# Nanobody recognition of a polar surface on Cas5

The site on Type I-B CRISPR-associated protein Cas5, from Clostridia, poses a problem of mixed charge. Basic and acidic side chains lie close together on its strands, flanked by loops and a few hydrophobic residues, so a binder group that complements one charge may repel its neighbor.

Target sequence: MYNIDRLILFDIKGPMAHFRKYYTNSSSLSYAFPPRTAIMGIIAGMLGYERDSYYDLLSSKNCHIGISIINSIRSIYKTVNYISVISKNDVNGINGHTQIPLEIIVPNDLKINNLCYRIYFWHQNKEVMDDIEKRLAEKDFVYPIYLGLTEFIANVSNYHVFNKGEIREKTSKDYVKISSVCNLDNVEEFGLSFKTENTNLQYVKEIMPLDFTKERESMISAYFLYEKNQGFQNIKLKSPYIELEYKGNIENITFMEA

Starting nanobody sequence: QVQLAETGGGLVQPGGARTLSCAASESVSSLEEMGWYRQAPGKPRELVAEIRRNGDITYGDSLKGRFTISRDNAANTVNLQMNNLAPEDTALYYCNAILESRGRLTKYWGQGTQVTVSS

This is the structural model for those sequences.
């Protein structure tokens, strides 16, 4: 039971993204959406928190974060050149350039020029909630927002605040149409229903960073379940979900925390 | 696109009973959910009861088993039986429905019917 009395929604948009997988050595692979730890960094930047000051404040103990992939996504790979430095003779560039593939996330729909990630946020501290509401309403962020790399500037749009009467915690023994990315710990075994009406659907299970440890030496990870194209999944859940009414439609979400 | 019509409101004495009925322009068996909400003066709208297409029912936290929701496919209505009414149950009662179309869930509301428990 979440006992949430206020929930903030905002979209982050941009033409390209790169959310680096921290364990890759020779190639730069990307997550399909910002992991929870990256979303923590985005929120910290909006509020002006110092780089190493927010790990506990924005941890899963103190707040809930959800994310939906609103626009269909795909990957492209771009080659990046760099000069290897092997010895003092490398100053002349004798070894030449090494090509490294960089995975970049882009919109999959020809009509759509931007990625769109919808972020849902709640914090137990009312002052944090009031501050982020003010900054979103005024578009007054302390630091710019990026979709991973600093070259990928993001814009914020579709800011909305749900109040207690607009937020419902629900349970179901049946499949529920869920808009958000799902933590696999909240999903029943064999709890994904496949729909074969469209052959372009891409379901993914992936391990992603969730939280930083208390000592800030490492990351806590979880498996996430998502679909790249249609904006929802039909899921049997072990736990409650949140029903939101937004612009006349129902969005059912789960938070990234278990 | 879904029209909802509530009936059955009115003045009730404390301890009394009343049945609210909601007729829908769509078949009640084809809607994802139908339900009842209420809003008392100065308070936020709150869930009273809802019934999903598969028959699963959820009641609001404050009702203590006094209310029963049912779906009548023959009459094409969703009904709320309210028993042991108290002044605190005085509110405008709204029917709502959720329609699924092409992967989207849309919520529709009726105009509401007033229930007043006089003391």
């Amino acid at each position: 039971m979440y006992n949430i009395d206020r929930l903030i929604l905002f979209d982050i948009k941009g033409p390209m993204a790169h959310f680096r997988k921290y364990y890759t050595n020779s190639s730069s692979l990307s997550y399909a959406f910002p992991p929870r730890t990256a979303i923590m960094g985005i929120i910290a930047g909006m509020l002006g928190y110092e780089r190493d000051s927010y790990y506990d404040l924005l941890s899963s103990k103190n707040c809930h974060i959800g994310i939906s992939i609103i626009n269909s996504i795909r990957s492209i790979y771009k080659t990046v050149n760099y000069i290897s430095v092997i010895s003092k003779n490398d100053v002349n560039g004798i070894n030449g350039h090494t090509q490294i593939p960089l995975e970049i996330i882009v919109p999959n729909d020809l009509k759509i020029n931007n990625l769109c990630y919808r972020i849902y946020f709640w914090h137990q501290n009312k002052e944090v909630m009031d501050d982020i509401e003010k900054r979103l309403a005024e578009k007054d962020f302390v630091y710019p927002i990026y979709l991973g790399l600093t070259e990928f500037i993001a814009n914020v749009s579709n800011y909305h605040v749900f109040n207690k009467g607009e937020i419902r915690e629900k349970t179901s023994k049946d499949y529920v149409k869920i808009s958000s990315v799902c933590n696999l710990d909240n999903v029943e075994e064999f709890g994904l229903s496949f729909k074969t009406e469209n052959t372009n659907l891409q379901y993914v299970k992936e391990i992603m960073p969730l939280d930083f440890t208390k000592e800030r030496e490492s990351m806590i990870s979880a498996y996430f379940l998502y679909e790249k194209n249609q904006g929802f999944q039909n899921i049997k859940l072990k736990s409650p979900y949140i029903e939101l009414e937004y612009k006349g439609n129902i969005e059912n979400i789960t938070f990234m925390e278990a | 696109q879904v029209q909802l019509a509530e009936t059955g409101g009115g003045l009730v004495q404390p301890g009394g009973a009343r049945t609210l009925s909601c007729a829908a322009s769509e078949s009640v068996s084809s809607l994802e959910e139908m339900g009842w909400y209420r809003q008392a003066p100065g308070k936020p709208r709150e869930l009273v009861a809802e019934i999903r297409r598969n028959g699963d029912i959820t009641y609001g936290d404050s009702l203590k088993g006094r209310f029963t929701i049912s779906r009548d496919n023959a009459a094409n209505t969703v009904n709320l039986q309210m028993n042991n009414l108290a002044p605190e149950d005085t509110a405008l009662y709204y029917c709502n429905a959720i329609l699924e179309s092409r992967g989207r869930l849309t919520k529709y509301w009726g105009q509401g019917t007033q229930v007043t428990v006089s003391s």

All structures and binding effects here come from computation rather than experiment. Residues are numbered sequentially along each chain, not by an antibody scheme.

Initially, binder Glu33 and Glu50 pair with target Lys170, while Glu50 and Tyr37 engage target Arg168. CDR3 lies against target Lys177 and Ile250. Each design is compared with its parent, the best design up to that point.

## 1. Glu33Gln and Arg52Tyr

Introducing Glu33Gln in CDR1 and Arg52Tyr in CDR2 sharply decreases predicted affinity. In the parent, Glu33 forms a salt bridge with target Lys170 but sits near the like-charged Glu243, and Arg52 sits near the like-charged Lys170. Neutralizing both could relieve repulsion, but it also removes the salt bridge. No reliable binding pose emerges, and the edits' effects cannot be separated.

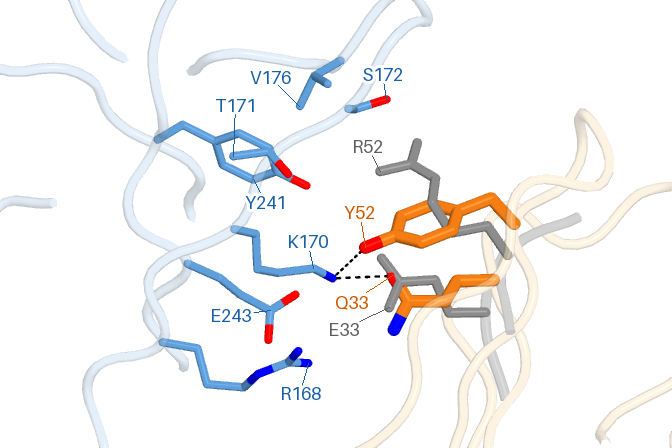
Arg52Tyr and Glu33Gln near target Lys170, Ser172 and Glu243, with old side chains gray, new ones orange and target residues blue. Dashes in these pictures mark polar contacts in a single prediction; the text goes by what most predictions agree on, which may be fewer bonds.

## 2. Glu100Phe

Glu100Phe, in CDR3, seems to hurt modelled binding severely. Glu100 rests against target Lys177, whereas the variant cannot be placed with confidence. A flexible acid may suit that lysine better than a rigid ring does, although no salt bridge is seen.

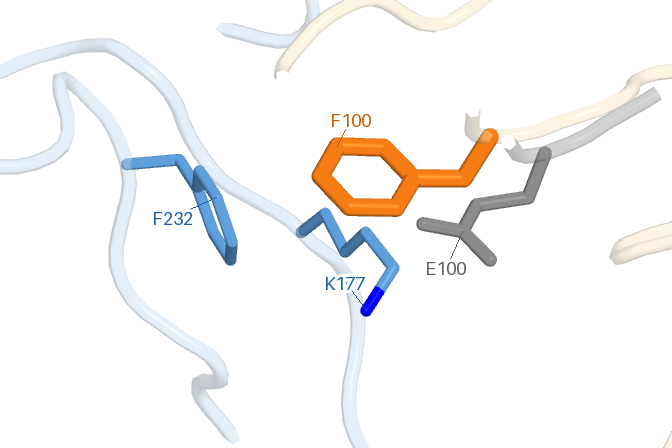
Glu100Phe with target Lys177 and Phe232.

## 3. Arg53Tyr

Where Arg53Tyr is made in CDR2, predicted affinity climbs. Arg53 has no consistent partner, but Tyr53 hydrogen-bonds to the backbone of target Tyr175. Binder Glu32 gains a salt bridge with target Lys177, and binder Arg52 trades its proximity to Lys170 for a hydrogen bond with Ser172. Together these appear to outweigh the loss of the salt bridge between binder Lys107 and target Glu243. This design becomes the parent.

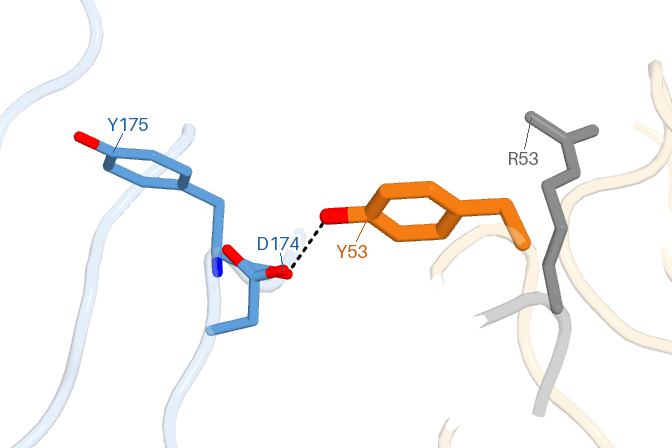
Arg53Tyr beside target Asp174 and Tyr175.

## 4. Asp56Glu and Gly103Met

The pairing of Asp56Glu in CDR2 with Gly103Met in CDR3 appears to help computed binding. Asp56 only grazes target Ser172, while the longer Glu56 rests against it and hydrogen-bonds to both Ser172 and the Lys173 backbone. Met103 turns glycine's marginal contact with target Phe232 into nonpolar packing. Binder Asn54 loses its close fit against target Asp174. Added reach plausibly helps at either position, but neither edit can be credited alone. Both are carried forward.

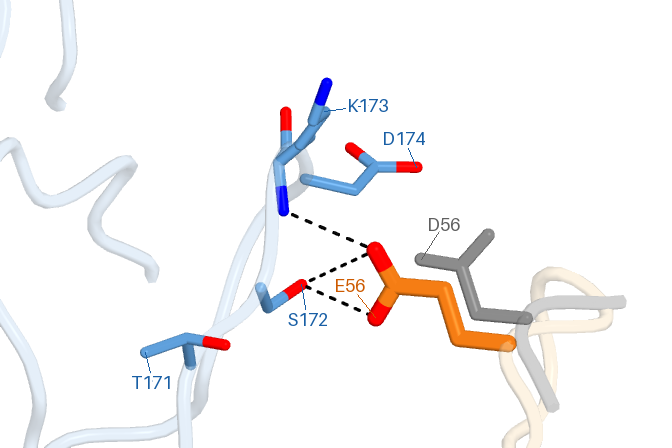
Asp56Glu alongside target Ser172, Lys173 and Asp174.

## 5. Glu33Tyr

Introducing Glu33Tyr into CDR1 greatly decreases expected affinity. Tyr33 lies against target Lys170 and hydrogen-bonds to it and to Tyr241, but the salt bridge is gone, as is the bond from binder Tyr53 to target Tyr175. Neutral contacts seem a poor substitute for the charge pair, even with the repulsion from target Glu243 removed.

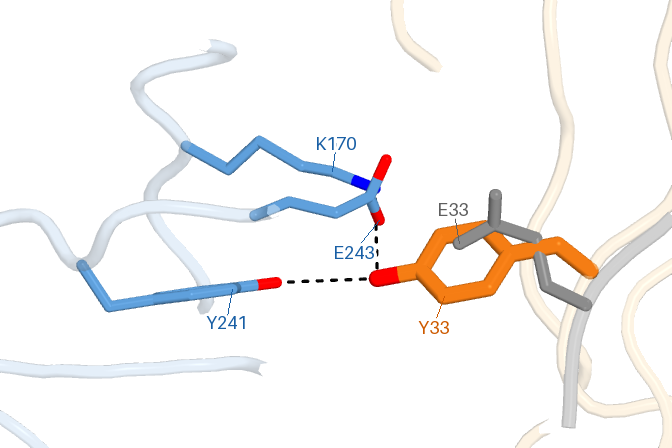
Glu33Tyr among target Lys170, Tyr241 and Glu243.

## 6. Glu56Gly and Met103Gly

Glu56Gly with Met103Gly seems to hurt predicted binding badly. The edits strip away the CDR2 side chain that engages target Ser172 and Lys173 and the CDR3 side chain that meets Phe232, and no dependable pose remains. Lost contacts and more flexible loops may both contribute, with each edit's share unknown.

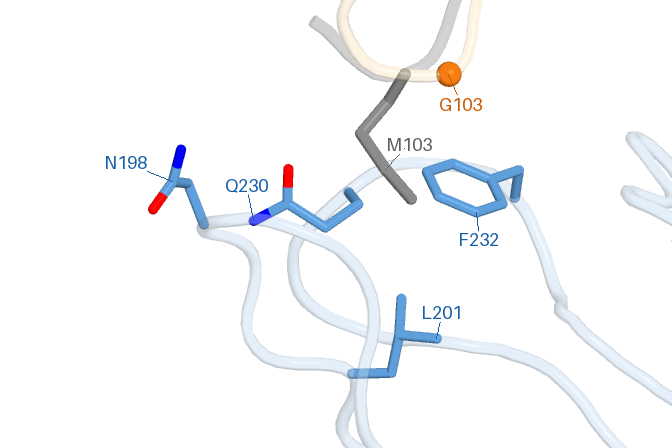
Met103Gly near target Asn198, Gln230 and Phe232.

## 7. Asn54Asp and Arg104Asn

Where Asn54Asp in CDR2 and Arg104Asn in CDR3 are made, modelled affinity falls steeply. In the parent, Asn54 only brushes target Ser172 and Asp174, and Arg104 only brushes Phe232, yet the variant has no well-defined pose. Such light contacts do not explain the result. Repulsion between the new aspartate and target Asp174 is possible but is not isolated here.

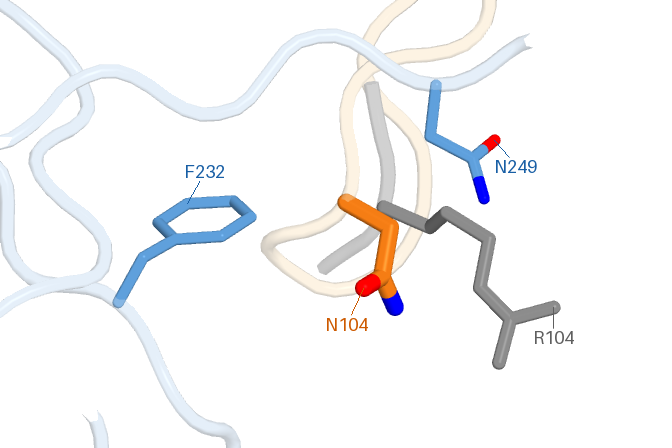
Arg104Asn near target Phe232 and Asn249, with the variant superimposed on the parent's pose.

## 8. Lys107Arg

Lys107Arg, in CDR3, appears to help predicted binding. Lys107 pairs with target Glu245, whereas Arg107 pairs with both Glu243 and Glu245 and still lies against Ile250. Its broad guanidinium group probably spans these acids better, enough to offset a nearby like charge, target Arg168, and a lost backbone hydrogen bond with Gly248.

Elsewhere, binder Leu105 replaces Met103 against target Phe232, binder Asn54 settles against Asp174 again, and binder Thr106 loses its hydrogen bond to Asn249. This design becomes the parent.

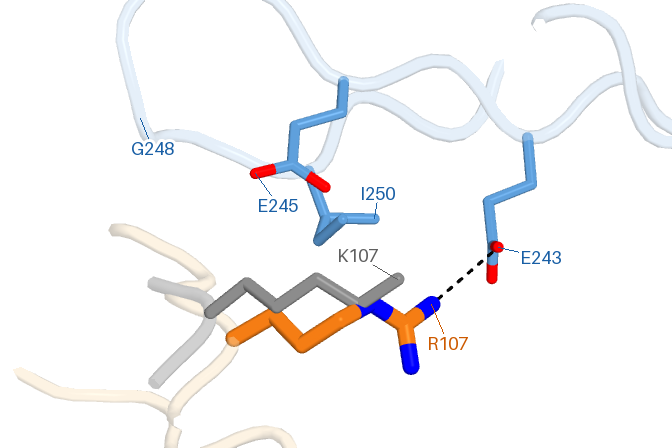
Lys107Arg with target Glu243, Glu245, Gly248 and Ile250.

## 9. Asn54Ser

Introducing Asn54Ser into CDR2 leaves computed affinity essentially unchanged. Like asparagine, serine fits against target Asp174 and hydrogen-bonds to it, suggesting that either small, neutral donor serves. Binder Ile98 loses contact with target Ile250 and binder Arg107 loses its salt bridge with Glu245, at no evident cost. The parent keeps Asn54.

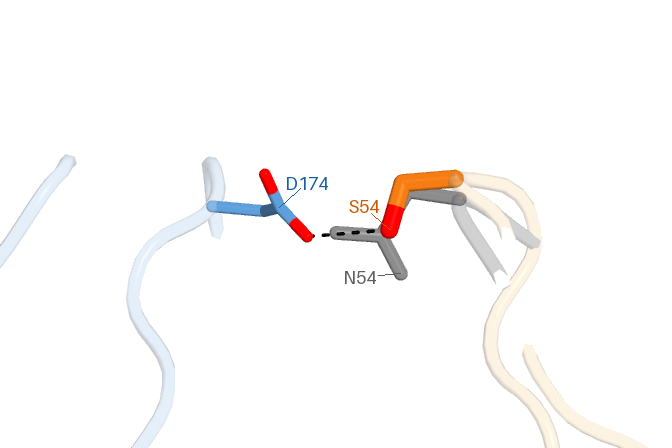
Asn54Ser beside target Asp174.

## 10. Glu56His

Glu56His, in CDR2, seems to hurt modelled binding severely. His56 finds no lasting partner, so the glutamate's bonds to target Ser172 and the Lys173 backbone disappear, along with the bond from binder Arg52 to Ser172. The imidazole presumably cannot reproduce the reach and acceptor geometry of the carboxylate.

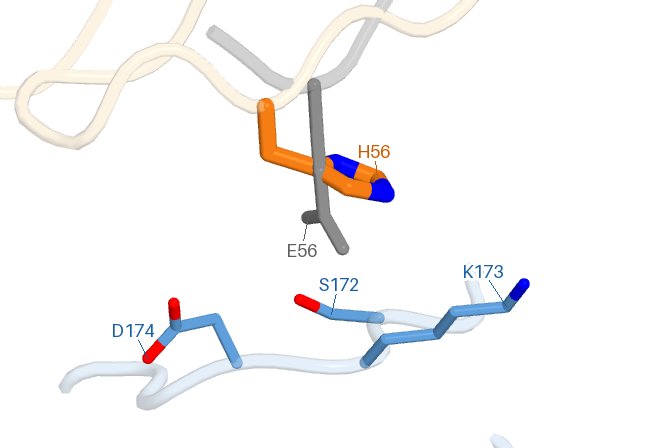
Glu56His near target Ser172, Lys173 and Asp174.

## 11. Leu105Phe

Where Leu105Phe is made in CDR3, predicted affinity drops. Leu105 nestles among target Lys177, Phe232 and Ile250 and shares a backbone hydrogen bond with Ile250. The variant adopts a different pose, in which Phe105 contacts target Leu192, Phe194, Tyr203 and Lys205 and bonds to the Tyr203 backbone. The ring may be too bulky for the original niche, and the alternative arrangement does not compensate.

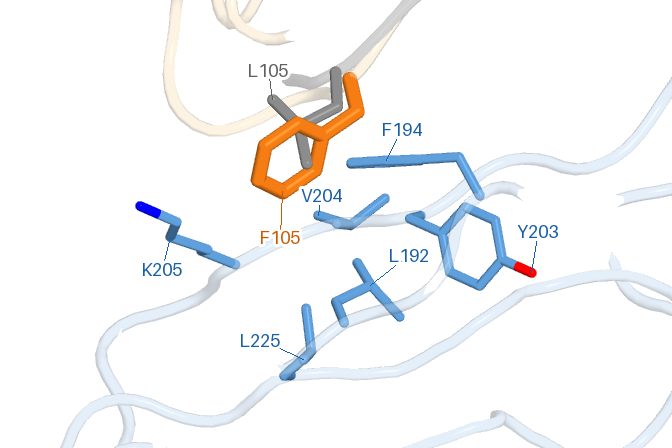
Leu105Phe with target Leu192, Phe194, Tyr203 and Lys205, the old binder superimposed on the new pose.

## 12. Tyr53Arg

Tyr53Arg, a reversion in CDR2, appears to weaken computed binding greatly. Arg53 again lacks a stable partner, and the tyrosine's bond to the target Tyr175 backbone is lost. Binder Arg52, which also bonds to that backbone in the parent, switches to the Thr171 backbone and approaches the like-charged Lys170. As in design 3, Tyr53 seems to help position its neighbor.

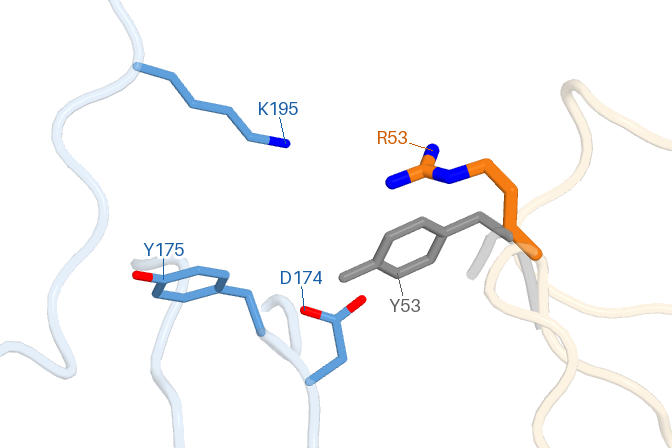
Tyr53Arg with target Asp174, Tyr175 and Lys195.

## 13. Met103Leu

Introducing Met103Leu into CDR3 leaves expected affinity about the same. In the current parent, Met103 lies against target Asn198, Gln230 and Gly231, while the shorter leucine retains only Gly231. The methionine's additional contacts therefore seem to add little. The parent keeps Met103.

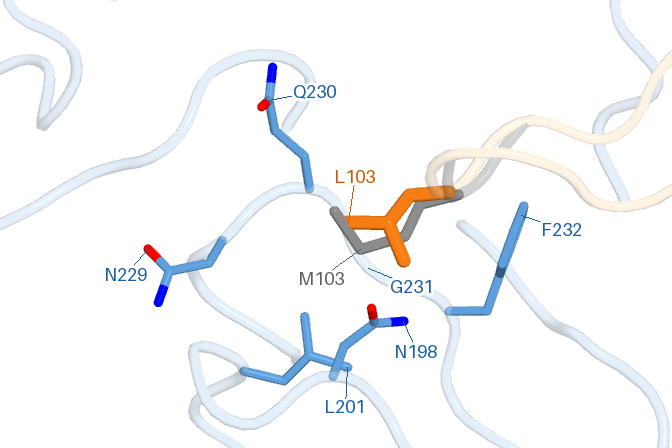
Met103Leu near target Asn198, Gln230, Gly231 and Phe232.

## 14. Tyr53Phe

Tyr53Phe, in CDR2, seems to hurt predicted binding. Without the hydroxyl, the hydrogen bond to the target Tyr175 backbone is lost and the ring makes only glancing contact. The penalty is smaller than with arginine, which suggests that both the ring and its hydroxyl contribute.

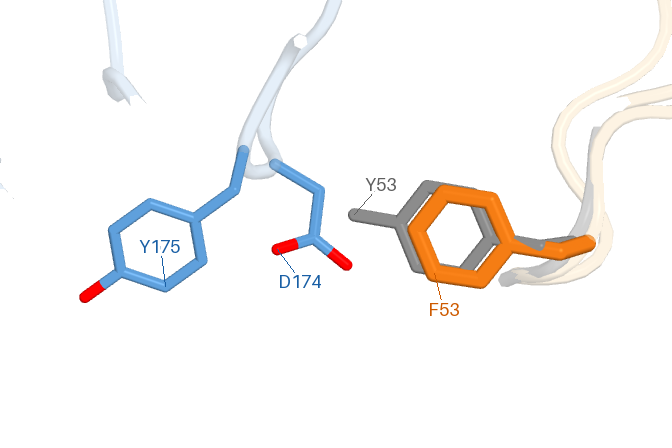
Tyr53Phe beside target Asp174 and Tyr175.

## 15. Arg52Asp

Where Arg52Asp is made in CDR2, modelled affinity plunges. Arg52 hydrogen-bonds to target Ser172 and the Tyr175 backbone, whereas the variant yields no trustworthy pose. Aspartate might look complementary to nearby target Lys170, but it is short and cannot donate side-chain hydrogen bonds, which probably matters more.

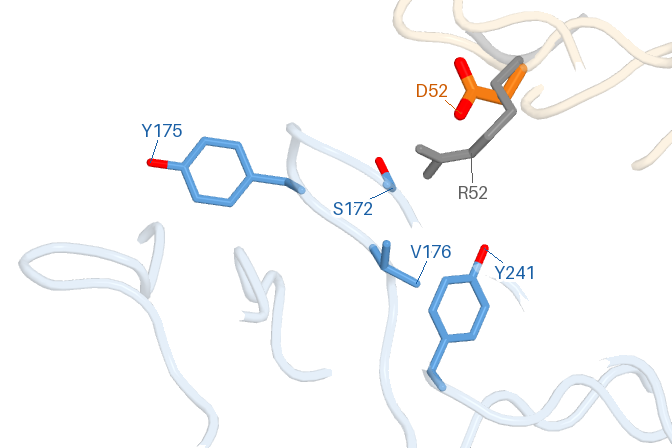
Arg52Asp near target Ser172 and Tyr175, with the variant superimposed on the parent's pose.

## Best design and target preferences

Design 8 is the best overall, carrying Arg53Tyr, Asp56Glu, Gly103Met and Lys107Arg. Its interface is modelled with confidence, and its predicted binding is far better than that of the starting nanobody.

Final sequence: QVQLAETGGGLVQPGGARTLSCAASESVSSLEEMGWYRQAPGKPRELVAEIRYNGEITYGDSLKGRFTISRDNAANTVNLQMNNLAPEDTALYYCNAILESRMRLTRYWGQGTQVTVSS

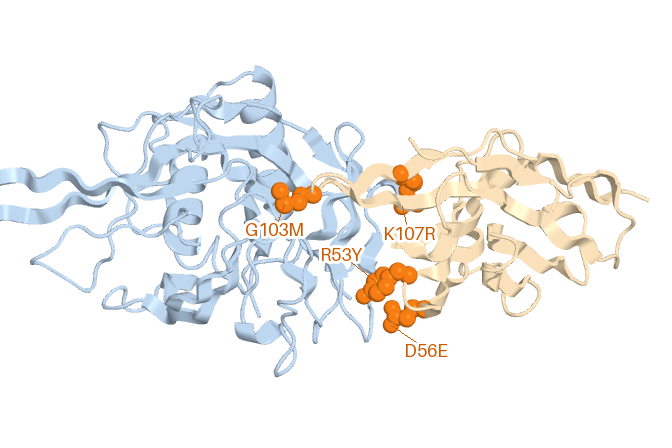
The final complex, with the target pale blue, the binder pale orange and side chains that differ from the start as orange spheres.

The predictions favor a binder that matches charge locally. Binder Glu33 faces target Lys170, and Arg107 spans target Glu243 and Glu245, each despite a like charge nearby. Binder Glu32, Tyr37, Glu50 and Ile98 also make contacts but are not varied here.

Along the target loop from Ser172 to Tyr175, the predictions favor well-placed hydrogen bonds from CDR2: a long donor at binder position 52, tyrosine at 53, a small neutral donor at 54 and glutamate at 56. In CDR3, they favor glutamate at 100 beside target Lys177, leucine at 105 against Phe232 and Ile250, and either methionine or leucine at 103.

They disfavor the aromatic replacements tried at binder positions 33, 56, 100 and 105, charge reversal at 52, loss of the hydroxyl at 53, and glycine at 56 and 103 together.